Designing a minibinder for an AraC-family transcriptional regulator

Our target is an AraC-family regulator from the Bacteroidota/Chlorobiota group, possibly one domain of it: MAEQTIHIKNMVCDRCIRAVQRELEQQGYAVRHIELGKATVEREQIDLPGIEALLEEQGFGLLTDRNLRLVNQVKTLIIDLIGKGDVATMNVTLSNYLAEQVGMEYAYLSHLFSTIEHLTIEKFWILQRVEKAKEWLSYDELSISEIARRLGYSSVAYLTNQFRQITGLTPAAYRKQAASDRNPLDWI

We start from this 66-residue binder: MEEIFRKLSKKELEEILDSWDIEGGEDGTIEILQKHTGKSVKEVKKLLANFGEEEIKLVEKILKER

Predicted complex (target, then binder):
């Protein structure tokens, strides 16, 4: 049983889901699953240009496999950049780095990413850095200043502000809580 | 930094406040300072090393004056 999954931009509400499903069914596609941003149809081959034109008339857009690869490439670049711990030595902004590495205008990547992931590249970047900060805070081996430096924050204040907004705790409070949870009384 | 901030447009000052928030990210402030100083990203990051709530309050003060 052959299935094809298509990714659809601007599909952000329940009325959008019903509209897209109706259009696909009117073109003879059996819709197996549909949710915000994607639909799965039972078909060996689909008419991508025809579907794209139809969706565009309704104010939607079709995301191709190339577009999914571009979004995955952005995510991979961000994860790798954070994992190296060399963000501090970058002499370019994240937007310029991504545009150069992917070979696409940042505005295009930004729009595409937000359409597919339902969050901005900037938000994804912040969330990934905060997650890495949590990891390093739990190990209690690096100062908060060194964590900020490795993650490319210009100051501890930037790290602290973003970390608190995401987690509800300052990095110092998070470290103190993590240390308490890690060392129960039976440790001593 | 006050001298630099006072040369910025209202829109640029608002972008600095947005970049402090999690919606804008730090890159907006870096790009604005690069534009007005001609410095590299690394050099601008050094200028921002002590950037914090005092600088945010100063930006807010300058916006209020306008």
């Amino acid at each position: 049983m052959a299935e094809q999954t298509i990714h659809i931009k601007n599909m952000v509400c329940d009325r959008c889901i019903r509209a897209v499903q109706r259009e696909l069914e009117q073109q003879g596609y059996a819709v197996r699953h549909i949710e915000l941003g994607k639909a799965t149809v039972e078909r060996e081959q689909i008419d991508l240009p025809g579907i794209e034109a139809l969706l565009e008339e309704q104010g939607f857009g079709l995301l191709t496999d190339r577009n999914l690869r571009l979004v995955n490439q952005v995510k991979t670049l961000i994860i790798d950049l954070i994992g190296k711990g060399d963000v501090a030595t970058m002499n370019v902004t994240l937007s310029n780095y991504l545009a150069e590495q992917v070979g696409m205008e940042y505005a295009y990547l930004s729009h595409l990413f937000s359409t597919i992931e339902h969050l901005t590249i900037e938000k994804f970047w912040i969330l990934q850095r905060v997650e890495k900060a949590k990891e390093w805070l739990s190990y209690d081996e690096l100062s908060i200043s060194e964590i900020a430096r490795r993650l490319g924050y210009s100051s501890v204040a930037y790290l602290t502000n973003q970390f608190r907004q995401i987690t509800g705790l300052t990095p110092a409070a998070y470290r103190k809580q993590a240390a308490s949870d890690r060392n129960p009384l039976d440790w001593i | 930094m006050e001298e630099i901030f006072r040369k910025l447009s209202k829109k640029e000052l608002e972008e600095i406040l947005d970049s402090w928030d999690i919606e804008g990210g730090e890159d907006g402030t870096i790009e604005i300072l690069q534009k007005h100083t001609g410095k590299s990203v690394k050099e601008v990051k050094k200028l921002l090393a002590n950037f914090g709530e005092e600088e945010i309050k100063l930006v807010e003060k300058i916006l209020k004056e306008r």

The target site includes a stretch from V87 to T93, the helical residues W125 and R129, a loop from G152 to S155, and a helical surface running from A157 to Q165. Residues numbered 87 and above are the target's; lower numbers are the binder's. Each design modifies the best one so far, which we call the parent. All structures and effects come from a prediction model, so real binding may differ.

Design 1. We begin with I22→K/E26→D. I22, in binder helix 2, rests against Q162 and Q165. E26, in helix 3, lies on Y153 and Y158 and hydrogen-bonds to the side chain and backbone of S154. After these substitutions, the predicted affinity is much higher, and this becomes the parent. D26 keeps the S154 bonds, K22 only grazes Q165, and the backbones of W20, D21 and E23 gain hydrogen bonds to Q165 or Q162. D27 and E31 lose contacts around T93 to S95. The binder seems to settle differently, though we cannot credit either substitution alone.

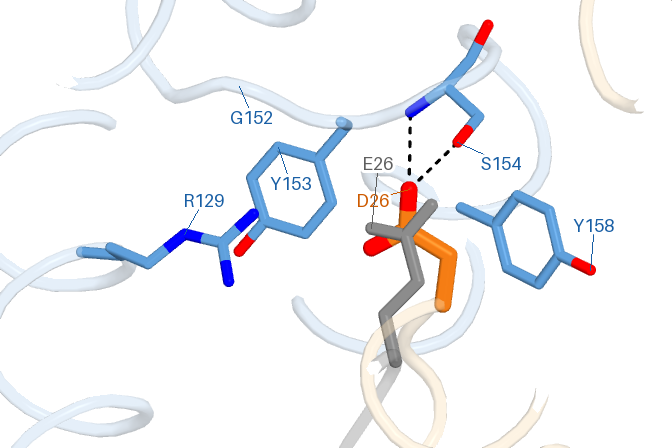
E26→D near R129, S154 and Y158, with the old side chain gray, the new one orange and target residues blue. Here and below, any dashes link polar atoms that lie close in one sampled model; the text follows the consensus of the predictions, so the two can differ.

Design 2. Next is G24→N. This loop glycine hydrogen-bonds through its backbone to N161, Q162 and Q165. Adding asparagine should make binding much weaker. The model finds no reliable placement for the binder, perhaps because so close an approach leaves no room for a side chain.

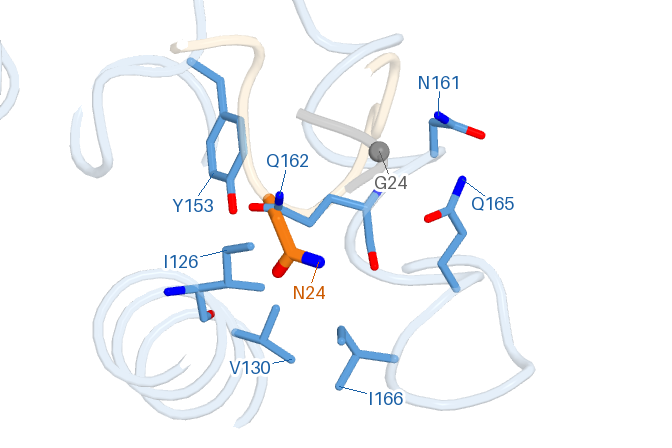
G24→N overlaid on the parent's pose, near N161, Q162 and Q165.

Design 3. G25→A/F51→L alters two loop residues. G25 brushes Y158 and Q162, while F51 lies against Y158 and hydrogen-bonds to S155 through its backbone. What happens to predicted binding is that it drops sharply. No convincing complex forms. Losing the aromatic partner of Y158 or restricting the glycine loop could each be responsible.

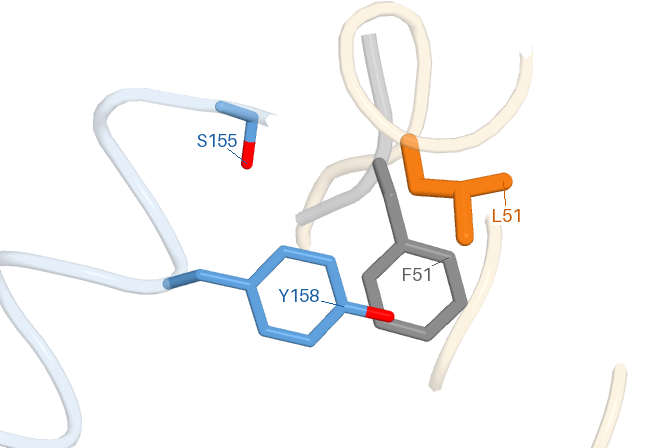
F51→L overlaid on the parent's pose, beside S155 and Y158.

Design 4. In W20→S/V41→H, W20 of helix 2 covers A157, Y158 and N161, and V41 of helix 4 sits on N91, V92 and T93. With this pair, the binder is predicted to bind far less tightly. Its position becomes uncertain. Serine gives up a broad ring surface and histidine adds polar bulk, and either might explain that.

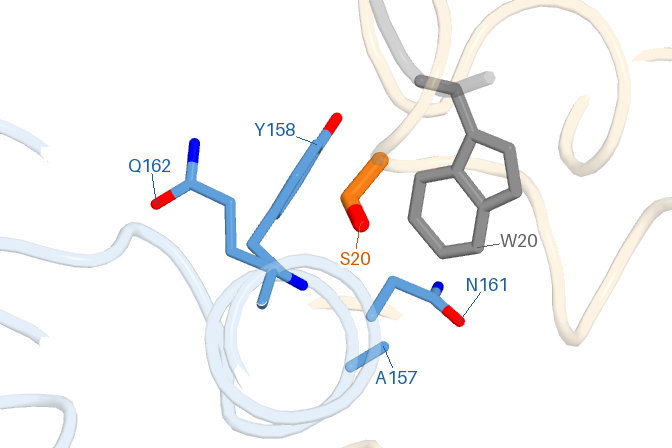
W20→S beside A157, Y158, N161 and Q162.

Design 5. T29→R replaces a helix 3 residue that just reaches Y158. The predicted effect on target engagement is a large reduction. The model cannot dock it confidently. Such a light contact explains little, though a long, positive side chain may crowd the interface.

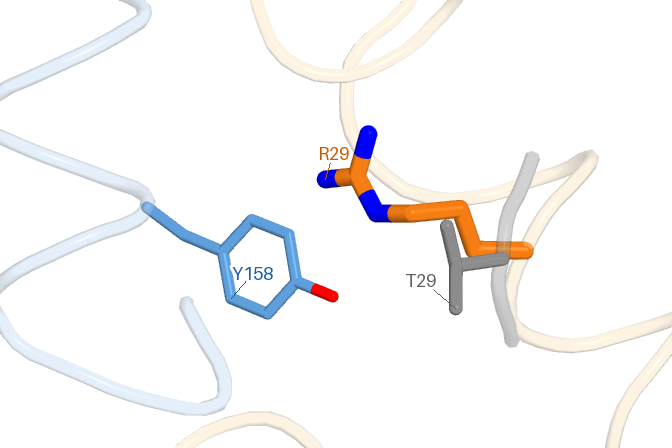
T29→R overlaid on the parent's pose, next to Y158.

Design 6. W20→Y/A49→G changes the tryptophan over A157, Y158 and N161, and a loop alanine that skims S154 and S155. In the model, this strongly disfavors complex formation. No dependable pose emerges. Tyrosine may cover too little of the surface, or glycine may loosen the loop.

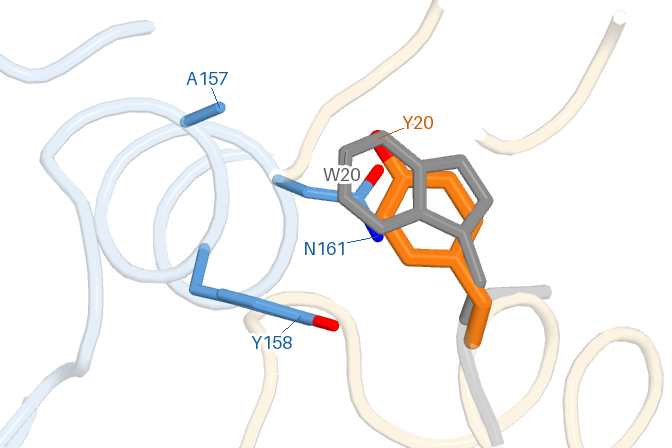
W20→Y overlaid on the parent's pose, against A157, Y158 and N161.

Design 7. Now take E23→N/D26→E. E23, in helix 2, touches I126 and bonds to Q162 through its backbone, while D26 holds S154. After these substitutions, the predicted affinity is lower. The bonds to Q162 and S154 survive, but the I126 contact goes. G24 also loses N161, and D27 loses a hydrogen bond to W125 and a salt bridge to R129. The longer glutamate may displace its neighbors, although N23 could contribute too.

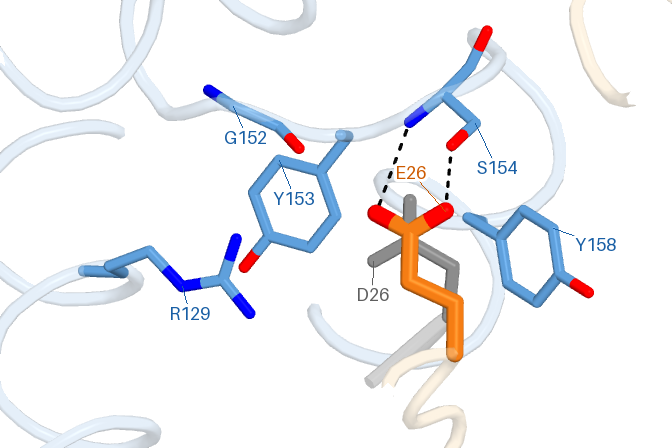
D26→E among R129, Y153, S154 and Y158.

Design 8. D26→L changes only the aspartate that hydrogen-bonds to S154 and touches Y158. Putting leucine here should make binding far weaker. The binder has no well-defined placement, plausibly because leucine's side chain cannot accept hydrogen bonds from S154.

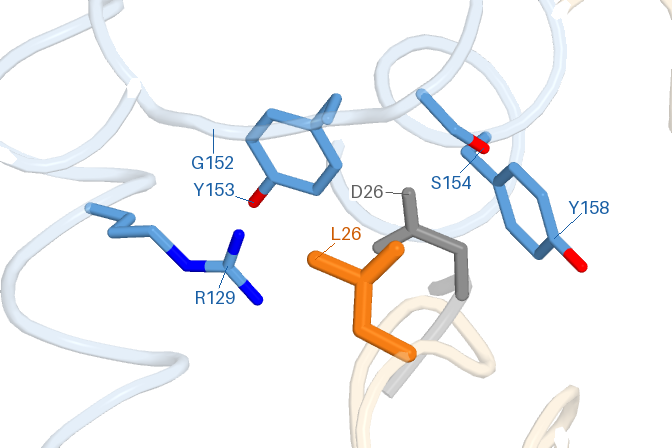
D26→L with R129, S154 and Y158 around it.

Design 9. E23→F/D26→E replaces the residues contacting I126 and S154, respectively. Predicted binding goes down steeply. No credible complex appears. Design 7 keeps a pose with the same E26, so the bulky phenylalanine is the likely source of the extra damage.

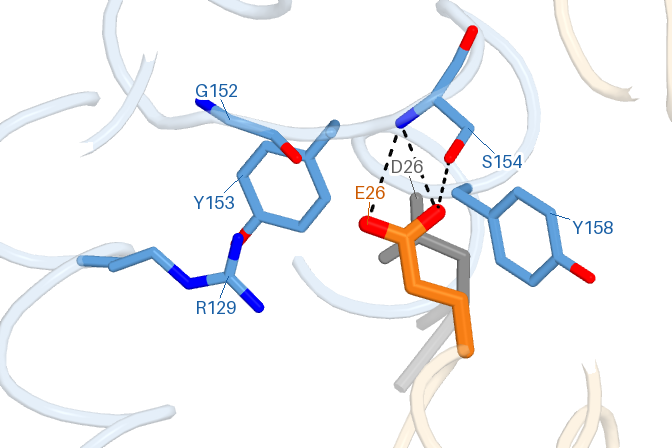
D26→E facing R129, Y153, S154 and Y158.

Design 10. L48→Y/A49→K acts where helix 4 ends. L48 leans on S154, and A49 lightly touches S154 and S155. With these substitutions, the modelled binder appears to hold the target much less tightly. Its docking is unresolved. Both new side chains are larger, and either may crowd the serine loop.

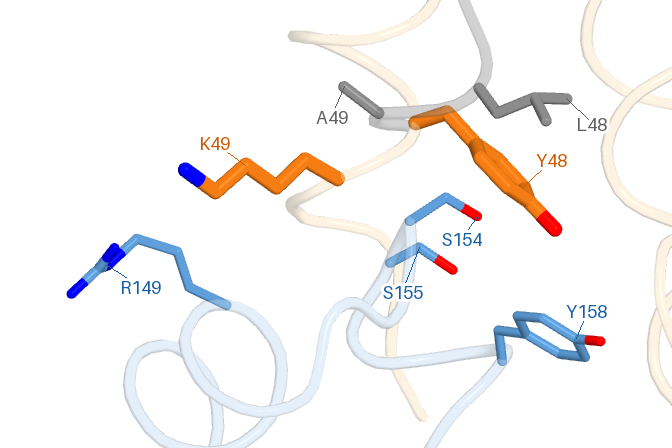
L48→Y/A49→K near R149, S154, S155 and Y158.

Design 11. G24→A/A49→K changes the glycine bonded to N161, Q162 and Q165, and the alanine beside S154 and S155. Predicted engagement is greatly reduced. The model settles on no firm arrangement. This fits a need for glycine at 24, but K49, also present in design 10, could be responsible.

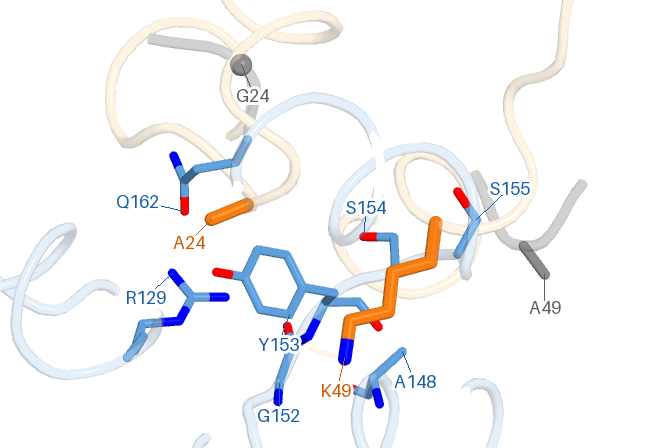
G24→A/A49→K overlaid on the parent's pose, near S154, S155 and Q162.

Design 12. V41→A trims the valine resting on N91, V92 and T93. By the model's account, this heavily disfavors complex formation. No trustworthy pose remains, suggesting that alanine is too small to fill the space against this loop.

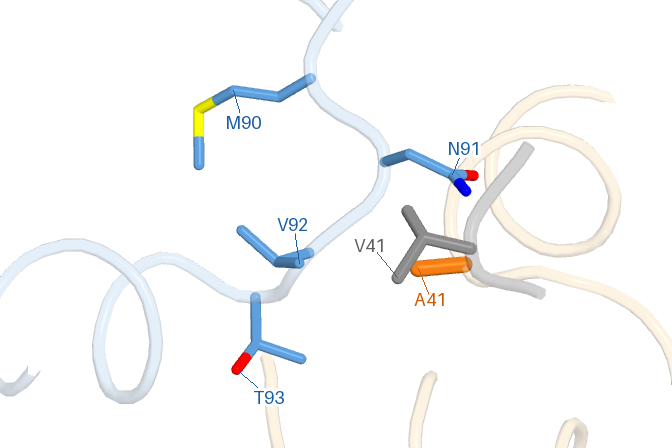
V41→A overlaid on the parent's pose, beside N91, V92 and T93.

Design 13. S40→A removes a hydroxyl from the loop just before helix 4, where serine grazes N91. After this substitution, the predicted affinity is higher, and we have a new parent. A40 still only grazes N91, but D26 gains a salt bridge to R129, and V41 forms a backbone-to-backbone hydrogen bond with N91 as K42 loses its bond there. The benefit is probably indirect, through a small shift in seating.

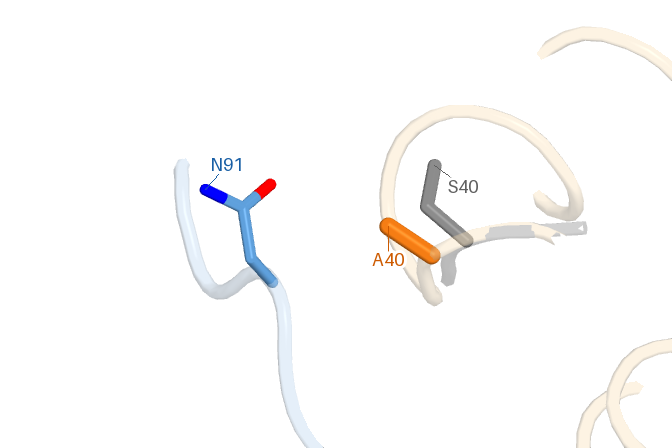
S40→A next to N91.

Design 14. In K22→F/K45→F, K22 hardly reaches Q165, whereas K45, in helix 4, hydrogen-bonds to the G152 backbone and lies along S154. Adding these phenylalanines should make binding much weaker. The model cannot place the binder with confidence. F45 has no side-chain donor for G152, a plausible cause, though F22 may matter too.

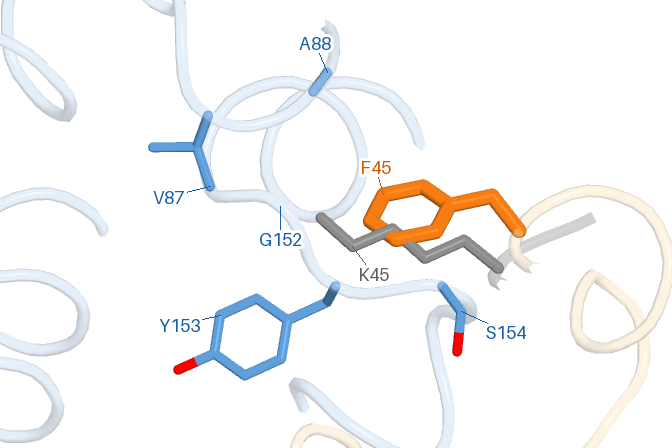
K45→F near V87, A88, G152 and S154.

Design 15. D27→S/V41→A shortens the helix 3 aspartate that engages W125 and R129, and the valine on N91 to T93. What happens to predicted binding is that it falls a long way. There is no reliable complex. V41→A does this alone in design 12, so we learn little about S27.

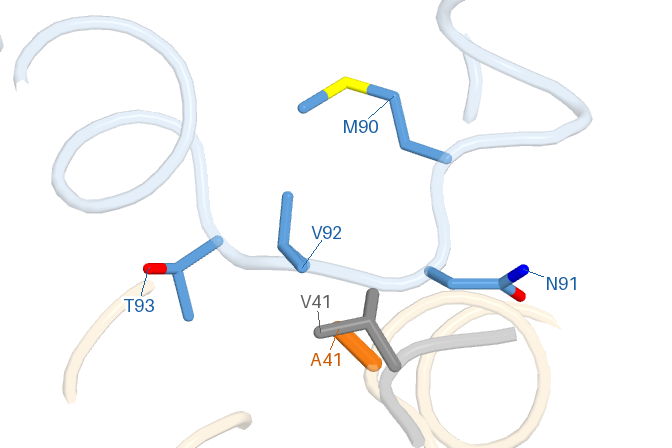
V41→A overlaid on the parent's pose, facing M90, N91, V92 and T93.

Design 16. V41→L/K45→Q alters the helix 4 residues contacting N91 to T93, and G152 and S154, respectively. With this pair, the binder is predicted to bind less tightly. L41 keeps the packing but loses the backbone bond to N91; Q45 keeps G152 but leaves S154. K42 gains a bond to the A88 backbone, while the D26–R129 salt bridge disappears. These related side chains apparently preserve the pose with a poorer fit.

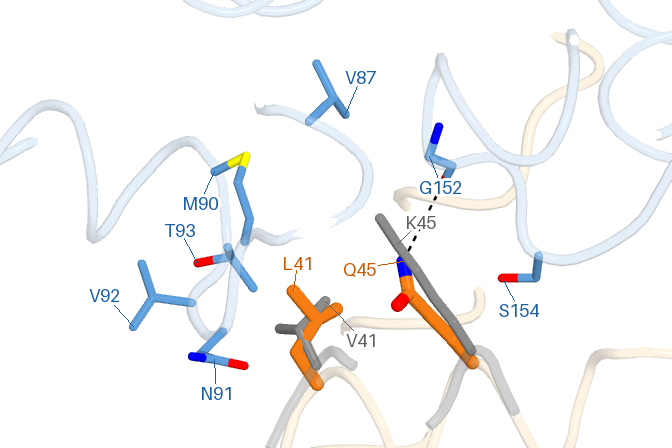
V41→L/K45→Q near N91, V92, T93, G152 and S154.

Design 17. D26→N swaps an acid for an amide where the parent pairs with R129, bonds to S154 and touches Y153 and Y158. The computed effect on engagement is a large loss. The pose becomes uncertain. Asparagine is nearly the same shape, so the negative charge seems essential, consistent with design 8.

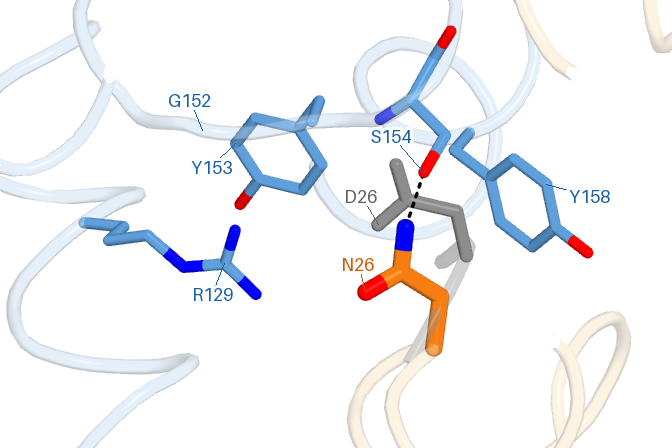
D26→N among R129, Y153, S154 and Y158.

Design 18. Q34→M/K42→M changes Q34 in helix 3, which skims N91 and T93, and K42 in helix 4, which skims M90 and N91. The model suggests this favors complex formation, so we keep both substitutions. M34 rests on T93, while M42 spreads over T89, M90 and N91 and bonds to N91 through its backbone. V41 exchanges its backbone-to-backbone bond for another hydrogen bond to N91. Flexible, nonpolar side chains probably cover this surface better, though their separate contributions are unknown.

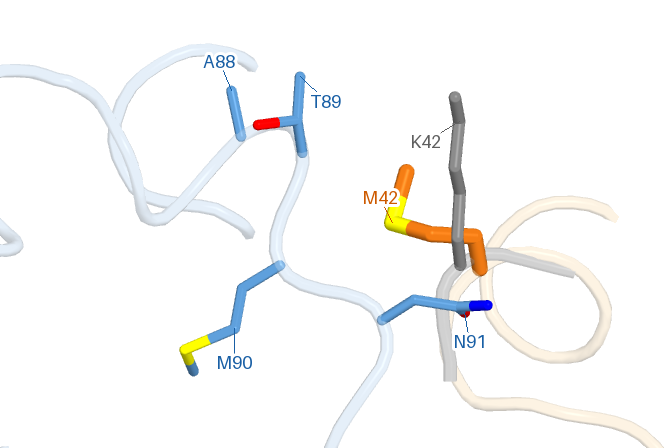
K42→M beside A88, T89, M90 and N91.

Design 18 is the best overall, carrying I22→K/E26→D/Q34→M/S40→A/K42→M, and its predicted binding is far stronger than the starting binder's.

Its sequence is: MEEIFRKLSKKELEEILDSWDKEGGDDGTIEILMKHTGKAVMEVKKLLANFGEEEIKLVEKILKER

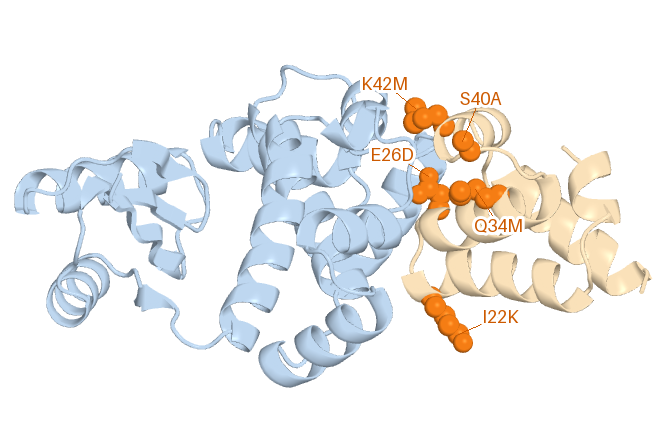
The whole final complex, with the target pale blue, the binder pale orange and side chains that differ from the start as orange spheres.

So what does this target want? The predictions favor an acid at binder position 26, apparently best as aspartate, to meet S154 and R129, with D27 alongside engaging W125 and R129. They favor glycine at 24, where the backbone approaches N161, Q162 and Q165. Against the target's T89 to T93 stretch, they favor nonpolar cover: valine at 41, the methionine pair at 34 and 42, and alanine nearby at 40. W20 and F51 on Y158, K45 reaching G152, and L48 on S154 complete the interface, although these are only ever changed alongside other residues.

The predictions argue against neutralizing position 26, shrinking 41, placing asparagine at 24 or arginine at 29, and, less certainly, adding bulk at 23, 48 or 49.